The starting design was a 126-residue nanobody modelled against the PH domain of opy1, a protein from Schizosaccharomyces pombe.

Target sequence: RVLKSGWLIKKGHATSTKKQLWAVLRRDQLSFYKDEKEYKTKFIFPTQDISAVAYYKEKSPKTFFLYLNEKIIRLIATSNEDAEEWVHVLRSTTG

Starting nanobody: DVQLVESGGGLVQAGGSLRLSCAASGFTFSKYFMYWGRQAPGKGREWVSGIDSSGSETAYASSVKGRFTISRDNAKNTLYLQMNNLKPEDTALYYCVKANITDDDDDDDDDGEDYWGQGTQVTVSS

A model of the two together, with the target as the first chain:
Amino acid sequence: RVLKSGWLIKKGHATSTKKQLWAVLRRDQLSFYKDEKEYKTKFIFPTQDISAVAYYKEKSPKTFFLYLNEKIIRLIATSNEDAEEWVHVLRSTTG
Amino acid sequence: DVQLVESGGGLVQAGGSLRLSCAASGFTFSKYFMYWGRQAPGKGREWVSGIDSSGSETAYASSVKGRFTISRDNAKNTLYLQMNNLKPEDTALYYCVKANITDDDDDDDDDGEDYWGQGTQVTVSS
Repeated sequence: RVLKSGWLIKKGHATSTKKQLWAVLRRDQLSFYKDEKEYKTKFIFPTQDISAVAYYKEKSPKTFFLYLNEKIIRLIATSNEDAEEWVHVLRSTTG
Repeated sequence: DVQLVESGGGLVQAGGSLRLSCAASGFTFSKYFMYWGRQAPGKGREWVSGIDSSGSETAYASSVKGRFTISRDNAKNTLYLQMNNLKPEDTALYYCVKANITDDDDDDDDDGEDYWGQGTQVTVSS
């Protein structure tokens, strides 16, 4: 069951470009797809691997961070409100 | 060459405090997010606390929130972790970590692996 879905920008080394991905949060995982049809998964993070979620409201209000065990993931939402919603639902799911 | 040298670990009784330090060199410390990780015997690595490049934004794992305080001194290229009310479950090798994340939106945040120091041992007896 999908708790939240939407477009997020995830920065990555291999692309030298910023790519918009379709993010889908379920109770057990956060998945990223090329588009909303969800035919091809690009990334999957189990929600249990997410130690903390914080948004960067003062410096970049659309930006939030996923703190994983061995890395930090920067995500950029489509609006300030969307970023706040993502952080809220992720904290409720992982906390 | 990037170098991260942790210190301040040791043996302490439950309820006690320690302050960890990490001396950084080989990169522009003030540009980078930093964090502390730890690894208990027989377990995987666990993120403990992170801090942005200026020190204005901090985050903590739920298991340490309210007890640990991360800070940095960009003039001294040093990262700190103040650990209060220590518990036996905090026993671990604590690592200073340079994240591949800066404040600059143009940087590639997924580039390569984060750089981990050698660690400093914290042992909390009951």

With each chain numbered sequentially, rather than by an antibody scheme, binder Phe33, Tyr35, Trp47, Ala99 and Ile101 covered a largely hydrophobic face around target Phe65, Tyr67 and Ile72. CDR2 met target Tyr56 and Lys59, while the aspartate-rich CDR3 reached target Arg74 and the loop from Lys11 to His13.

All structures and outcomes here were computed, not measured, with each effect judged by comparing predicted interfaces. Each mutant was made from the running best and compared with it.

## Mutant 1: E57L

The swap E57L in CDR2 was computed to be favorable and was kept. Glutamate had touched only target Tyr56, whereas leucine also reached Ala54 and Phe65. A nonpolar side chain probably suited this hydrophobic patch better than a carboxylate.

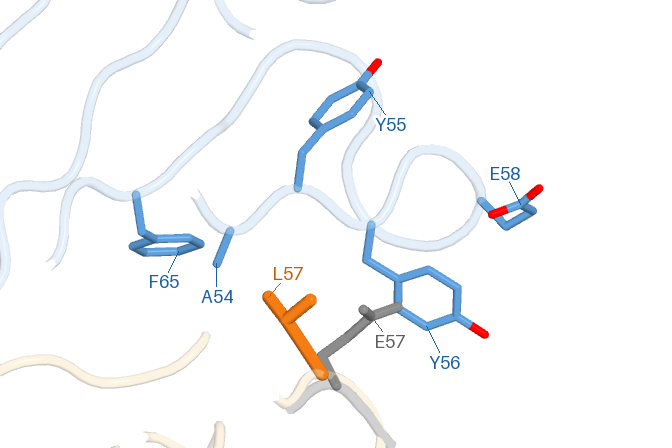
E57L is shown with the old side chain in gray, the new in orange, and target residues including Ala54, Tyr56 and Phe65 in blue. Dashes in these pictures mark polar contacts in a single prediction; the text follows the consensus of the predictions, so the two can differ.

## Mutant 2: F33W

F33W, in CDR1, came out far behind in the prediction. Phenylalanine had rested against target Phe65 and Ile72, but the mutant could not be placed reliably. The larger indole may not have fitted there.

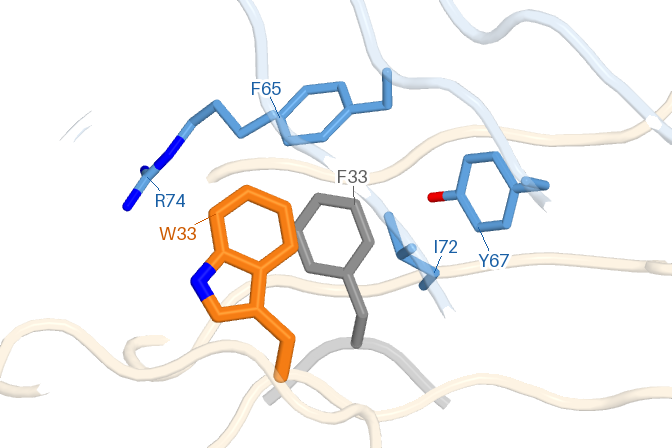
F33W is shown with target Phe65, Tyr67, Ile72 and Arg74.

## Mutant 3: D107E

With D107E in CDR3, the nanobody was predicted to bind more tightly and became the running best. Aspartate had only grazed target Lys11 and Arg74, while glutamate made a backbone hydrogen bond to Lys11. Since the charge was unchanged, the extra methylene may have helped by letting the loop settle differently.

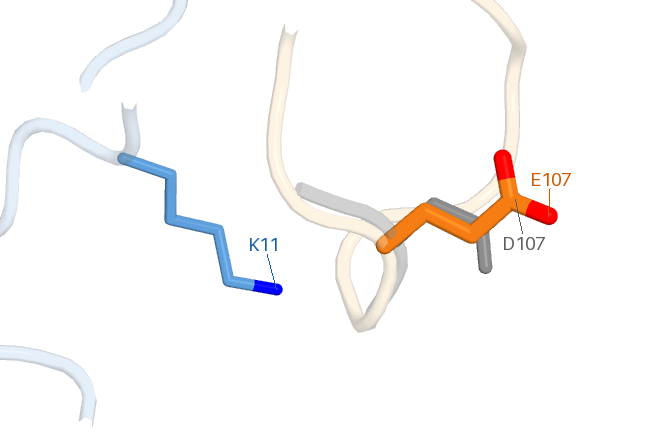
D107E appears beside target Lys11.

## Mutant 4: L57T

L57T was computed to be strongly unfavorable. In the running best, this CDR2 leucine lay against target Ala54, Tyr55, Tyr56 and Phe65, but threonine retained only Tyr56. Among other shifts, binder Trp47 lost a backbone hydrogen bond to target Asn69. Threonine was probably too short and polar to cover the patch.

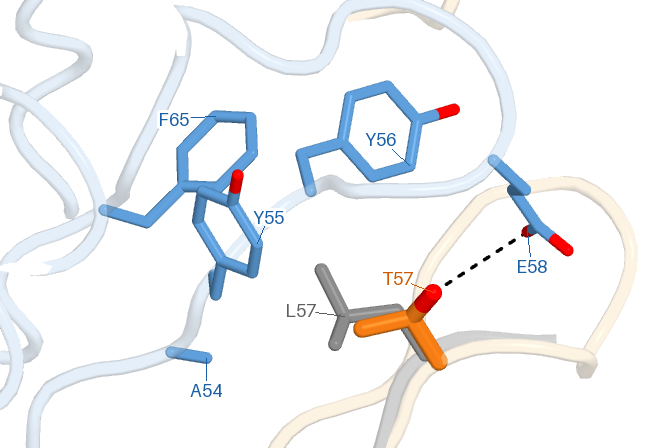
L57T is drawn with target Ala54, Tyr55, Tyr56 and Phe65.

## Mutant 5: S53G

The CDR2 swap S53G came out ahead in the prediction and was carried forward. Neither residue touched the target consistently. Elsewhere, binder Ile101 exchanged target Phe65 for Ile73, and binder Asp106 lost a backbone hydrogen bond to target Lys11. These contacts did not explain the gain, though glycine's backbone freedom may have eased the loop.

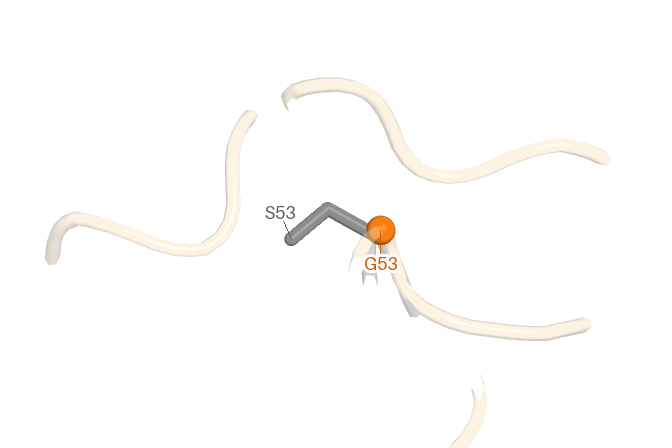
S53G is shown with no target residue near enough to draw.

## Mutant 6: D105L

The CDR3 mutant D105L was predicted to bind much more weakly. Aspartate had hydrogen-bonded to target Ser60 and Thr63 and formed a salt bridge with Arg74. Leucine kept the backbone hydrogen bond to target Lys11 but merely leaned on Ser60 and Arg74. Nonpolar contact apparently could not replace the carboxylate's network.

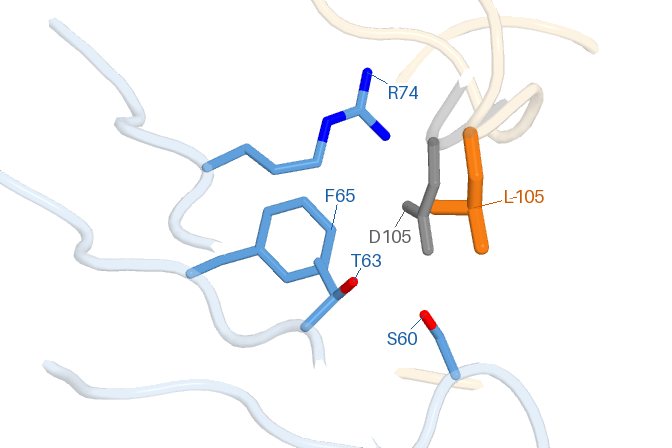
D105L appears among target Ser60, Thr63, Phe65 and Arg74.

## Mutant 7: T102G

T102G, in CDR3, came out far behind in the prediction. Threonine had made a backbone hydrogen bond to target Arg74, and without it no dependable arrangement of the complex emerged. Glycine can make such bonds too, so the cost may have come from a floppier loop.

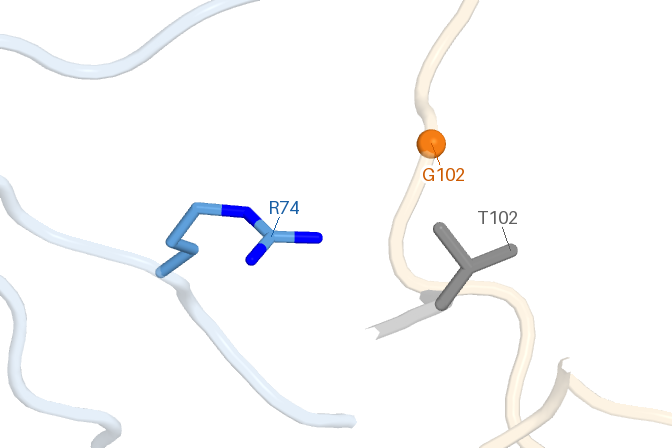
T102G is laid onto the earlier design's pose beside target Arg74.

## Mutant 8: D110P

The swap D110P in CDR3 was computed to be unfavorable. Aspartate had no lasting target contact, and proline only brushed target His13. However, binder Asp109 lost its packing against target Arg74, and binder Arg45 its salt bridge with target Glu70. Proline's rigid ring may have disturbed how the nanobody sat.

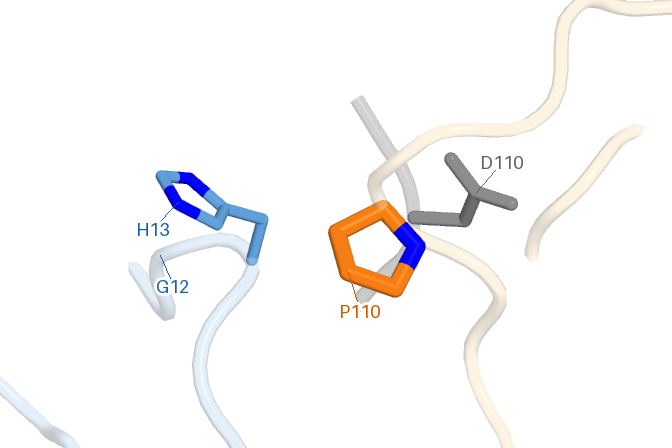
D110P is shown near target Gly12 and His13.

## Mutant 9: A99F

At the base of CDR3, A99F was computed to be strongly unfavorable. Alanine had nestled against target Ile72, whereas phenylalanine left the nanobody's placement uncertain. A space suited to a methyl group probably could not hold a ring.

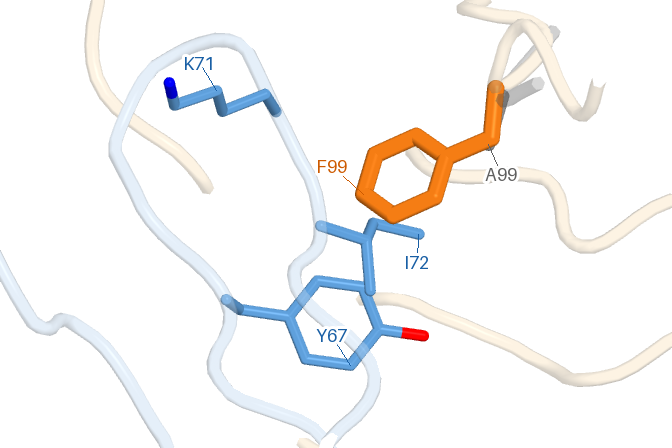
A99F is overlaid on the earlier design's pose with target Tyr67, Lys71 and Ile72.

## Mutant 10: D114N

D114N, in CDR3, came out behind in the prediction. Aspartate had skimmed target Glu70, Lys71 and Ile72. Asparagine gained a hydrogen bond to the Glu70 backbone, but binder Tyr35 lost its own bond there and its contact with Ile72, and binder Arg45 lost packing against Glu70. The new bond seemingly displaced more useful interactions.

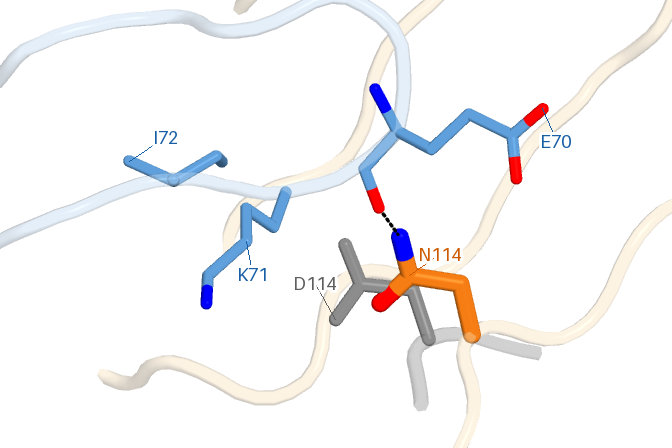
D114N is drawn with target Glu70, Lys71 and Ile72.

## Mutant 11: D111Y

The CDR3 swap D111Y came out about level in the prediction and was not kept. Aspartate had formed a salt bridge with target Lys10 and rested on His13, while tyrosine only grazed His13. That salt bridge therefore seemed to contribute little.

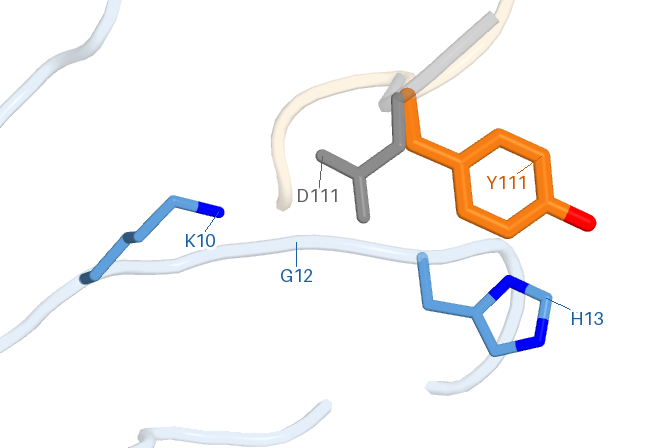
D111Y appears with target Lys10, Gly12 and His13.

## Mutant 12: F33I

With F33I in CDR1, the nanobody was predicted to bind far more weakly. Replacing the ring that met target Phe65 and Ile72 again left no trustworthy model of the complex. As both larger and smaller hydrophobic residues fell behind, phenylalanine's shape probably mattered.

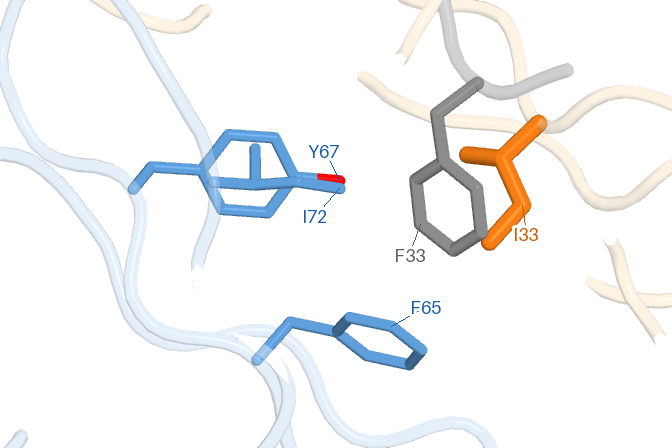
F33I is shown with target Phe65, Tyr67 and Ile72.

## Mutant 13: L57E

L57E, which restored the original CDR2 residue, was computed to be unfavorable. Glutamate kept target Tyr56 but gave up leucine's contacts with Ala54, Tyr55 and Phe65. The preference for leucine thus held after the intervening swaps, again suggesting a need for nonpolar coverage.

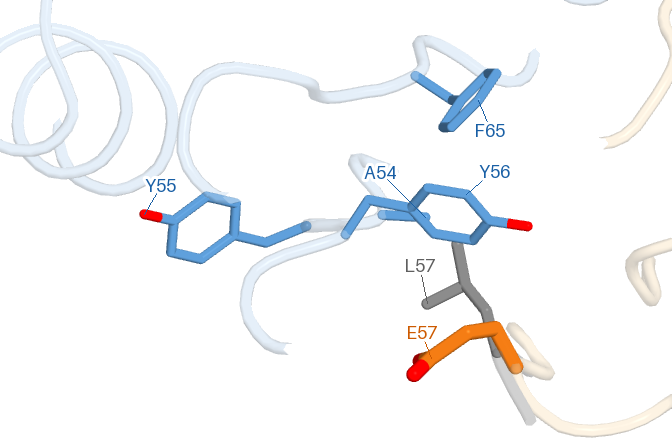
L57E appears beside target Ala54, Tyr55, Tyr56 and Phe65.

## Mutant 14: S54Y

In CDR2, S54Y came out behind in the prediction. Serine had hydrogen-bonded to target Lys59, whereas tyrosine simply lay against it, and binder Asp103 lost its packing on that lysine. A small hydroxyl-bearing residue probably fitted this polar cluster better.

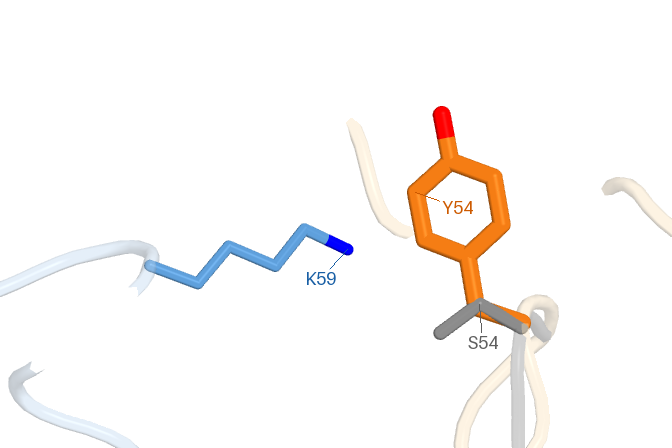
S54Y is drawn next to target Lys59.

## Mutant 15: S56A

S56A, in CDR2, was computed to be roughly neutral, so serine stayed. Both residues rested against target Tyr56, suggesting that the hydroxyl was dispensable.

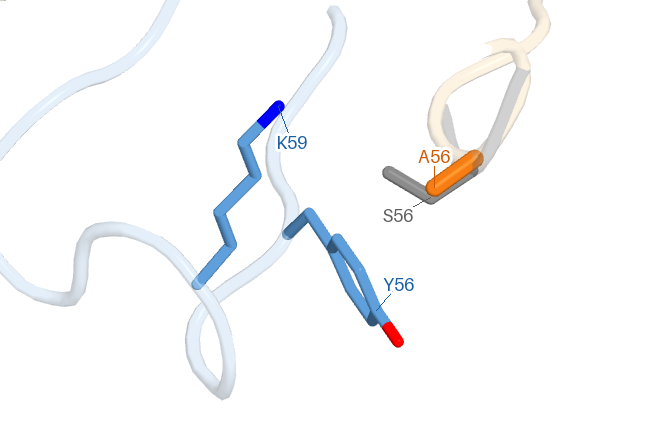
S56A is shown with target Tyr56 and Lys59.

## Mutant 16: L57I

The CDR2 mutant L57I was predicted to bind more weakly. Of leucine's target partners, isoleucine kept only Tyr56, and binder Ile101 lost touch with target Ile73. Because these isomers are similarly hydrophobic, leucine's branching farther from the backbone probably gave it the better fit.

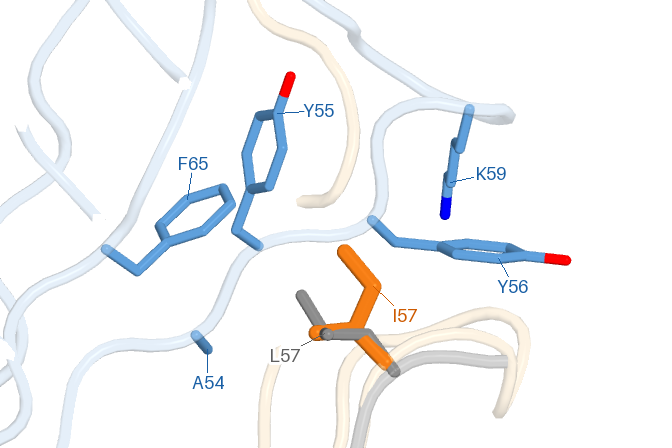
L57I appears with target Ala54, Tyr55, Tyr56, Lys59 and Phe65.

## The resulting design

The overall best carried E57L, D107E and S53G. It came out far ahead of the start in the prediction, with a confidently modelled interface.

Final sequence: DVQLVESGGGLVQAGGSLRLSCAASGFTFSKYFMYWGRQAPGKGREWVSGIDGSGSLTAYASSVKGRFTISRDNAKNTLYLQMNNLKPEDTALYYCVKANITDDDDEDDDDGEDYWGQGTQVTVSS

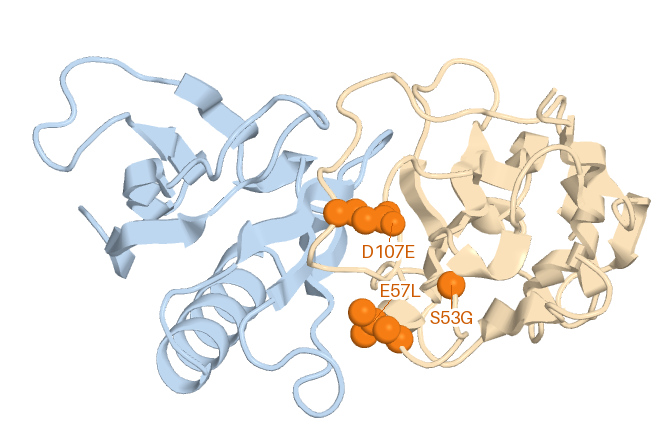
The final complex is shown with the target in pale blue, the binder in pale orange and the side chains changed from the start as orange spheres.

The predictions favored a closely fitted hydrophobic center, with binder Phe33 against target Phe65 and Ile72, a small Ala99 beside target Ile72, and Leu57 spanning target Ala54, Tyr55, Tyr56 and Phe65. Binder Tyr35, Arg45, Trp47 and Ile101 also lined the interface but were not varied.

Around that center, they favored polar partners: binder Asp105 for target Ser60, Thr63 and Arg74, binder Ser54 for target Lys59, and binder Glu107 near target Lys11. In the binder's loops, glycine was preferred at 53 and threonine at 102, while 56 and 111 tolerated the swaps tried.

The predictions argued against resizing binder Phe33, adding bulk at 54 or 99, placing charged or beta-branched residues at 57, removing the carboxylate at 105 or 114, and introducing glycine at 102 or proline at 110.